Scientist: The target is a phage gp6-like head-tail connector protein. Its site is a mostly helical surface with a hydrophobic centre and charged edges.

The target sequence is: MITLTDIKQHLRLDLNPDSETDPELQRMLDAAMDHVSQYLNRPVPWTDESSSEDVFPASVQAAVLLIVGDLYENREGATNGSVITANPTVERLLHMYRVGLGV

The starting minibinder, 63 residues long, is: SYIVEVVNIIKKAQKALEKIRKESGDPEKYRRAYDSVMDAIIEALKKDISVKELEKRIKKILN

This is the structural model for those sequences.
């Protein structure tokens, strides 16, 4: 699970609650999670069918954090943050977990 | 920027991991190296680990 504290540590921000920025960081996290979920064609995190455990692999978590970082760095540029999401290196972190390929 | 530098390190690590996958003939060696590299990456992203330190850790894992 990626928490707001994880985001703040990643971005080198003050860990104290901030009623102005915390909702913005949450929206960035939600956007990154949604993008990754759409790319994988599955909920993120997902439930492993065989173990019934929630699965959130380190490579997928890394991709989410990188996307959040890109959104944050470009927040005043009003971009969709798509530069990192289109990056082949970031896509390779996700590719092995995509479902529905070849069907 | 920090994000760009981390992505470049990941790109280099992915290339090195692919070489291990192709050359070792040992799926367990690849899996262990992959898992260790990914763990190092997520730790660096969550804990303010410098780019230099991350690169050093990945080199140690892959050598």
């Amino acid at each position: 699970m990626i928490t707001l504290t994880d985001i703040k540590q990643h971005l080198r921000l003050d860990l104290n609650p901030d009623s102005e920025t915390d909702p913005e960081l949450q929206r960035m996290l939600d956007a990154a999670m949604d993008h990754v979920s759409q790319y994988l064609n599955r909920p993120v995190p997902w439930t492993d069918e065989s173990s019934s455990e929630d699965v959130f692999p380190a490579s997928v978590q890394a991709a989410v954090l990188l996307i959040v970082g890109d959104l944050y760095e470009n927040r005043e540029g009003a971009t969709n943050g798509s530069v990192i999401t289109a990056n082949p290196t970031v896509e390779r972190l996700l590719h092995m977990y995509r479902v529905g390929l070849g069907v | 920027s920090y994000i760009v530098e981390v992505v470049n390190i990941i790109k280099k690590a992915q290339k090195a991991l692919e070489k291990i996958r192709k050359e070792s003939g040992d799926p367990e060696k690849y899996r262990r190296a992959y898992d260790s590299v990914m763990d190092a990456i997520i730790e660096a992203l969550k804990k303010d680990i410098s780019v230099k330190e991350l690169e050093k850790r990945i080199k140690k894992i892959l050598n």

How do they meet?

Colleague: All structures and binding effects here are predicted, not measured. The binder's first helix lays I3, V7 and I10 across target L66, T89 and L93. Its second helix sets L45 among target H10, A62, L65 and L66. Each candidate is built on and compared with the best design so far, the reference.

Scientist: What does V7I+K11R do to the binder?

Colleague: It ranks far worse. In the first helix, V7 touches target L66 and T89, and K11 touches T89. Both replacements are larger, so crowding is possible, but the candidate has no reliable pose to show it.

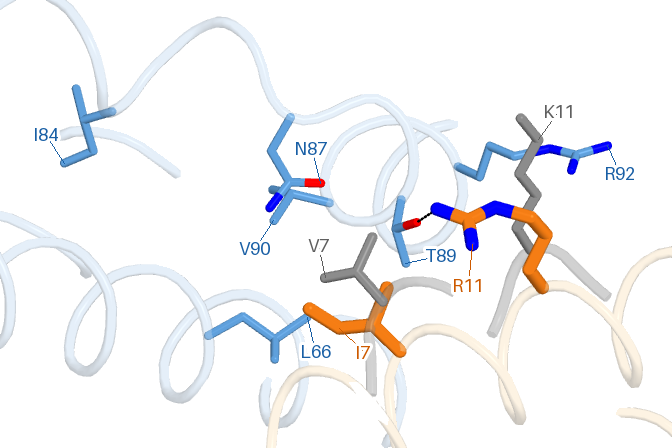
V7I+K11R near target L66, T89 and R92, with old side chains gray, new ones orange and target residues blue. Dashes in these pictures mark polar contacts in a single prediction; only those that persist from model to model count as bonds in the text.

Scientist: And V7T+I10L?

Colleague: Computed binding drops sharply. Threonine brings a hydroxyl to the nonpolar contact with target L66, while leucine reshapes the side chain that meets target T89 and L93. No dependable placement emerges, and either change could be responsible.

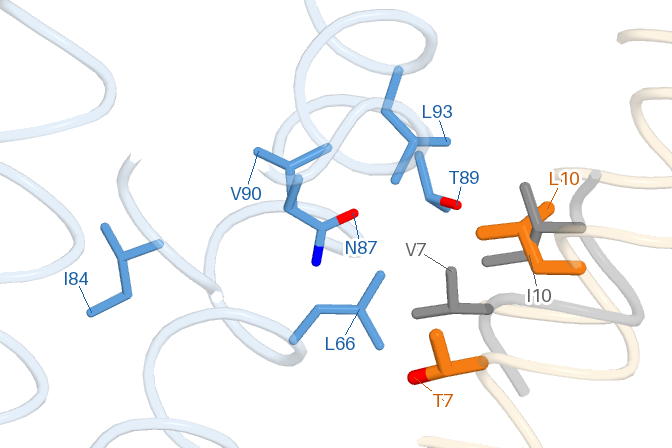
V7T+I10L beside target L66, T89 and L93.

Scientist: What about V7S+Y34S?

Colleague: That is expected to hurt. The binder shifts, and S7 trades target L66 and T89 for contact with L65 and a hydrogen bond to target H10. In the second helix, S34 loses the tyrosine's packing against target M96. The new polar contact may not repay the lost packing.

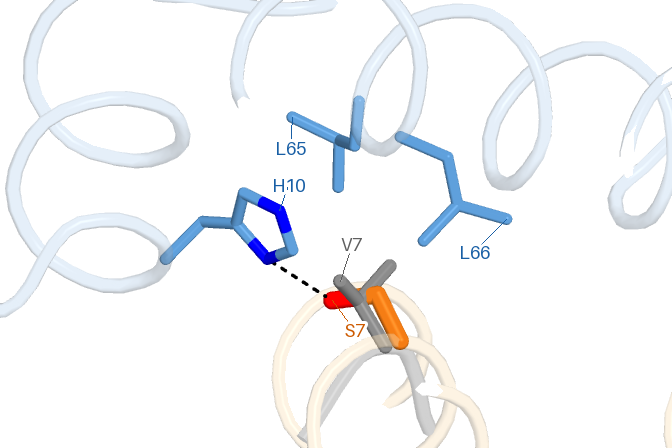
V7S near target H10, L65 and L66, with the old binder laid onto the new pose.

Scientist: How does Y34G+L45W fare?

Colleague: It is much less likely to bind, by the model, and its position is uncertain. Glycine removes the ring that rests on target M96 and tends to loosen helices. Tryptophan may be too large for the leucine's place among target H10, A62, L65 and L66.

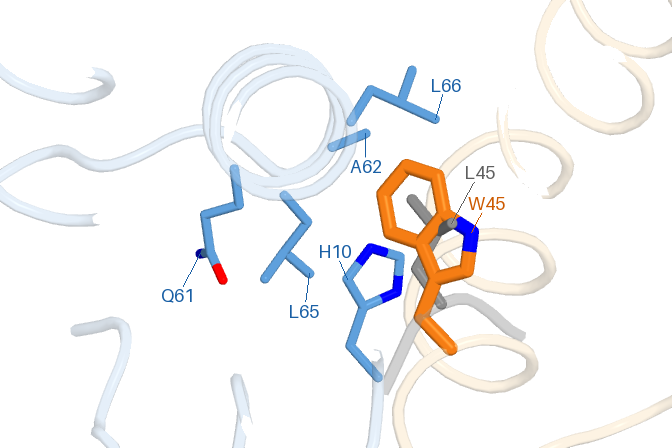
L45W laid onto the earlier pose, among target H10, A62, L65 and L66.

Scientist: What happens with V7Q+D48H?

Colleague: It ranks far better and becomes the reference. Q7 still touches target L66 and reaches N87 with a hydrogen bond. In the binder's loop, H48 gives up the aspartate's salt bridge to target R12, stays against that residue and hydrogen-bonds to the backbone of target H10. These bonds may outweigh some packing lost by binder I3, I10 and K11, though neither change can take the credit alone.

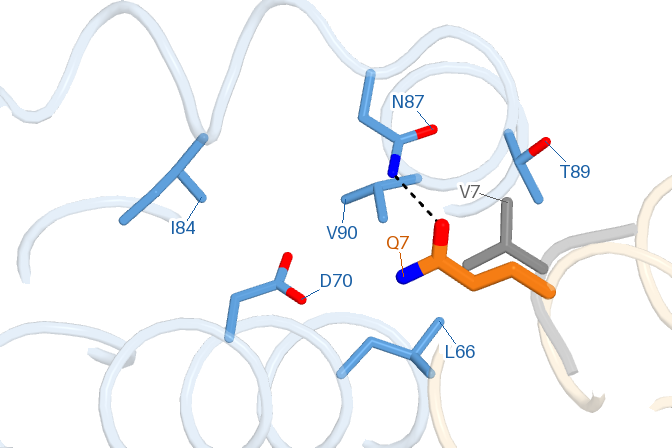
V7Q beside target L66, N87 and T89.

Scientist: From there, what does D39N+I42L do?

Colleague: It is predicted to improve binding, and both second-helix changes carry forward. N39 removes a charge but still only grazes target A58. L42 keeps target Q61 and exchanges A62 and L65 for A58. Elsewhere, binder I10 regains target L93 and binder K46 forms a backbone hydrogen bond with target H10, while Q7 loses its bond to target N87. The benefit may come from this overall resettling.

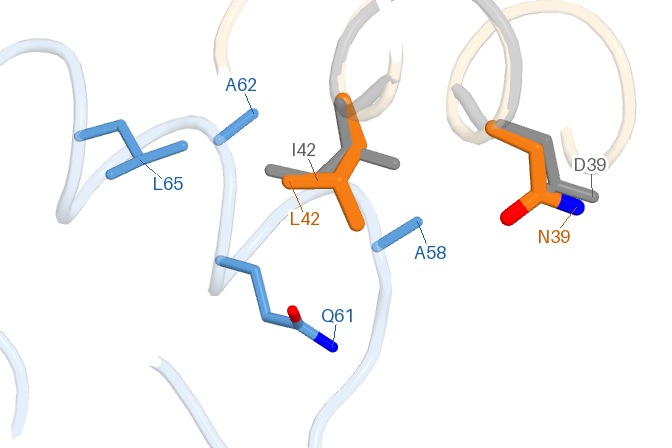
D39N+I42L near target A58, Q61, A62 and L65.

Scientist: And I10M+M38Q?

Colleague: Computed binding goes down steeply. M10 keeps the isoleucine's partners, target T89 and L93. In the second helix, Q38 retains target S59 but loses L93, and binder I3, Q7 and L45 also shed packing. A polar amide probably suits that leucine poorly, although M10 may share the blame.

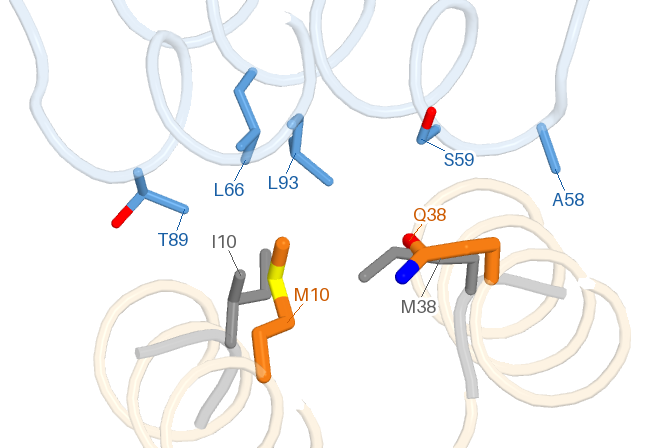
I10M+M38Q with target S59, T89 and L93.

Scientist: What comes of S1L+L42Y?

Colleague: It ranks far worse. At the binder's tip, L1 loses the serine's faint contact with target E73. Y42 keeps target A58 and Q61, adding L65 and a hydrogen bond to Q61. However, binder K46 and Q14 lose their hydrogen bonds to target Q61 and R92, respectively. The bulky ring may gain its contacts at the expense of others.

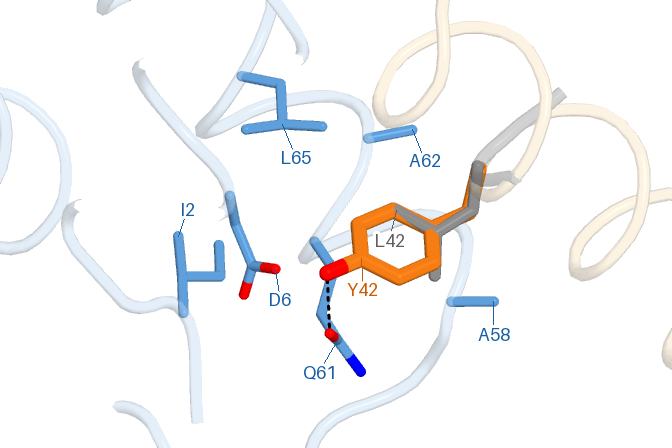
L42Y near target A58, Q61 and L65.

Scientist: How about I10A+L45E?

Colleague: That is predicted to impair binding severely, leaving no trustworthy pose. Alanine shortens the side chain facing target T89 and L93. Glutamate puts a charge where leucine meets target A62, L65 and L66, and burying it there would probably be costly.

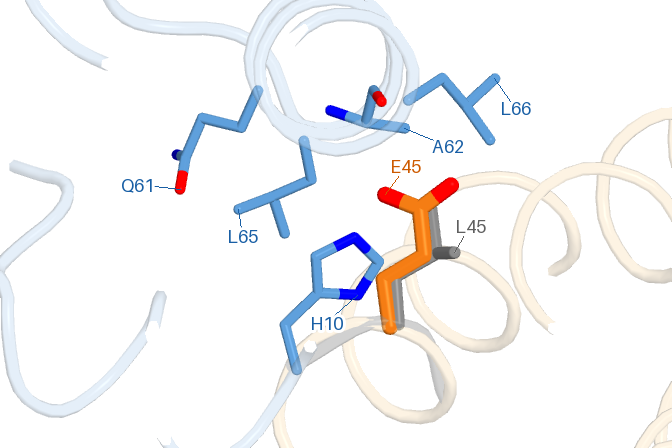
L45E laid onto the earlier pose, near target H10, A62, L65 and L66.

Scientist: What does K15D+S24T do?

Colleague: Computed binding goes up, making this the reference. K15, in the first helix, has no steady partner, whereas D15 forms a salt bridge with target R92. Binder Q14 switches its hydrogen bond from target R92 to the backbone of T89, and binder Q7 regains target N87. Loop position 24 makes no lasting contact either way, so the charge reversal is the likelier explanation, though it is not isolated.

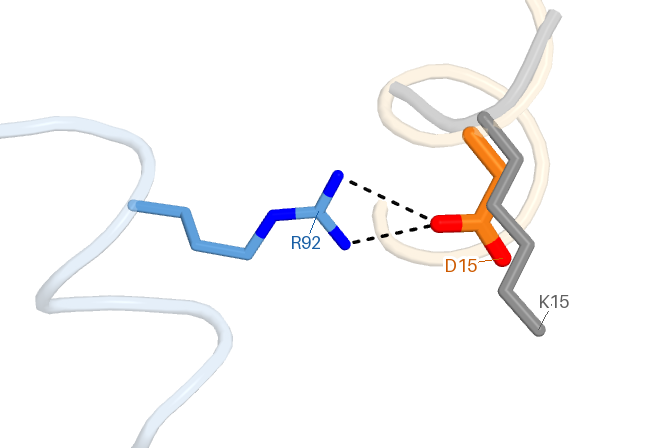
K15D beside target R92.

Scientist: And I3T+N39G?

Colleague: It ranks about the same, so the reference stays. T3 replaces packing against target G69 and E73 with a hydrogen bond to E73, plausibly an even trade at a polar edge. G39, like the asparagine, only brushes target A58.

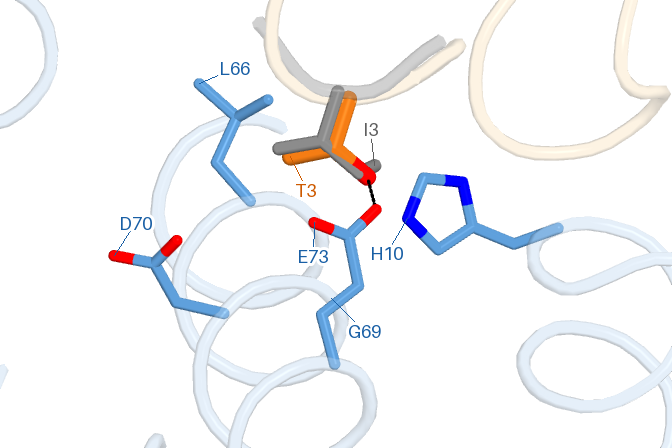
I3T near target G69 and E73.

Scientist: What about K11Y+H48M?

Colleague: It is expected to hurt a great deal. Y11 lies against target P88, T89 and R92, where lysine makes only glancing contact. But M48 loses both the backbone bond to target H10 and the contact with R12, and binder I3 leaves target G69 and E73. Added aromatic packing apparently cannot offset those losses.

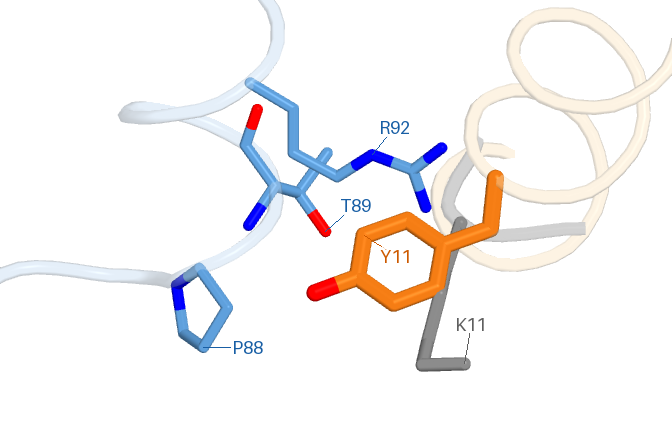
K11Y beside target P88, T89 and R92.

Scientist: How does Q7S+I41V compare?

Colleague: Predicted binding is essentially unchanged, and neither change is kept. S7 only skims target L66, N87 and T89, losing the glutamine's packing and hydrogen bond. In the second helix, V41 is as marginal to target A62 as isoleucine is. This suggests that Q7's bond to target N87 is dispensable here.

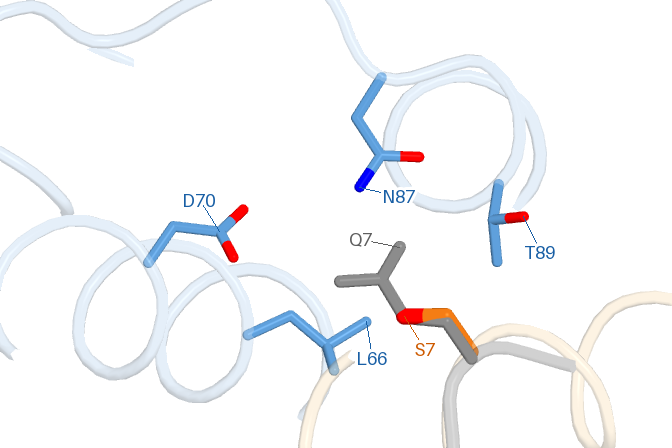
Q7S near target L66, N87 and T89.

Scientist: And K11E+N39S?

Colleague: It ranks roughly level, and the reference stands. Unlike lysine, E11 hydrogen-bonds to target T89 and forms a salt bridge with R92, while S39 still hardly reaches target A58. Binder Q14 loses its bond to the backbone of target T89, which may cancel the gain. Binder D15 also already supplies an opposite charge for target R92.

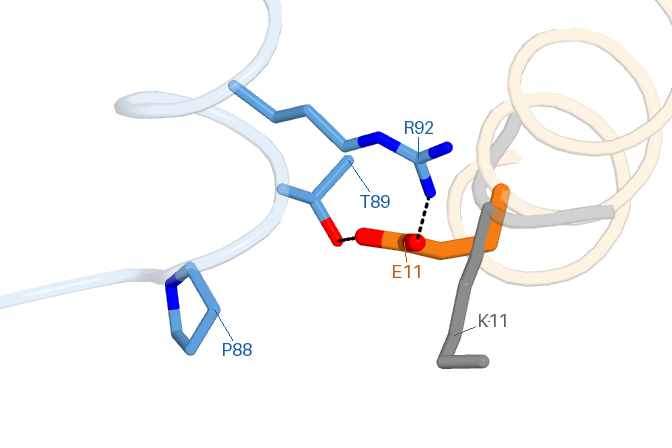
K11E with target P88, T89 and R92.

Scientist: What happens with L42A+L45F?

Colleague: By the model, it is far less likely to bind, with no convincing placement. Alanine trims the side chain that meets target A58 and Q61, while a rigid phenyl ring may fit poorly against target L65 and L66. Keeping both positions hydrophobic seems insufficient.

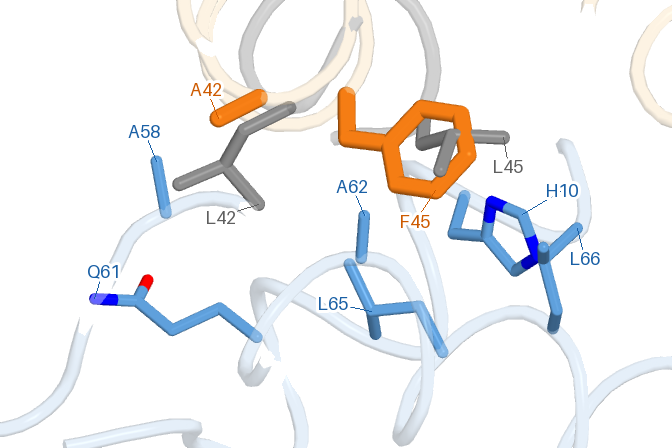
L42A+L45F near target H10, A58, Q61, L65 and L66.

Scientist: What about M38L+L45H?

Colleague: It ranks far worse, and the pose is unresolved. Leucine has less reach than methionine toward target S59 and L93. Histidine brings a polar ring into the largely nonpolar surroundings of binder L45. Either could spoil the fit.

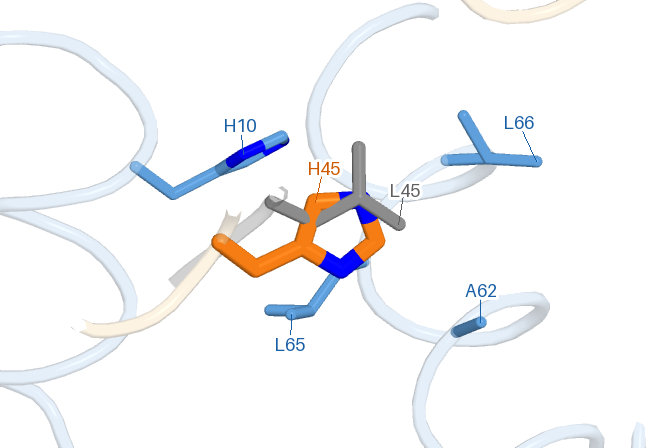
L45H laid onto the earlier pose, among target H10, A62, L65 and L66.

Scientist: Which design is best overall?

Colleague: The one carrying V7Q+K15D+S24T+D39N+I42L+D48H. It ranks far better than the start, and its interface is predicted with confidence.

Its sequence is: SYIVEVQNIIKKAQDALEKIRKETGDPEKYRRAYDSVMNAILEALKKHISVKELEKRIKKILN

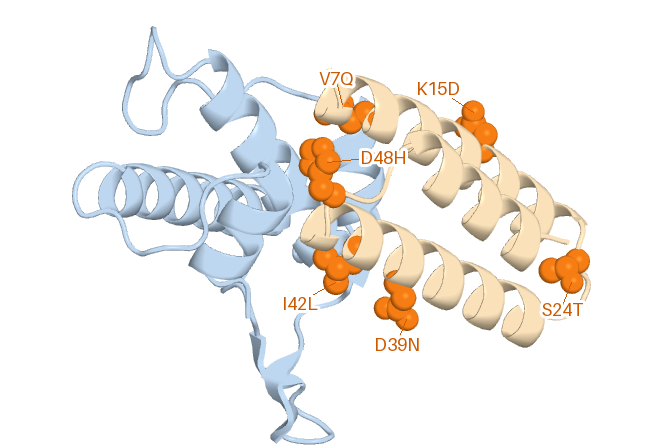
The whole final complex, with the target pale blue, the binder pale orange and side chains that differ from the start as orange spheres.

Scientist: So what does this target want from a binder?

Colleague: The predictions favor a nonpolar centre of closely fitting side chains. Binder L45 sits among target H10, A62, L65 and L66, binder I10 and M38 share target L93, and binder Y34 covers target M96. Leucine at binder position 42 lies beside target A58 and Q61.

Around that centre, they favor matched polar partners: binder H48 at the backbone of target H10, K46 with target D6 and Q61, Q14 at the backbone of target T89, and an acidic D15 facing target R92. Binder position 7 accepts glutamine or, in the later design, serine. Positions 3, 39 and 41 also appear tolerant.

They disfavor rings or charge at binder position 45, polarity at 38 and loss of the histidine's contacts at 48. Every candidate altering binder I10, Y34, M38 or L45 ranks lower, as do those with tyrosine at 11 or 42. Because the changes come in pairs, each preference is an inference, but together they favor preserving the central packing and adding edge contacts that leave it intact.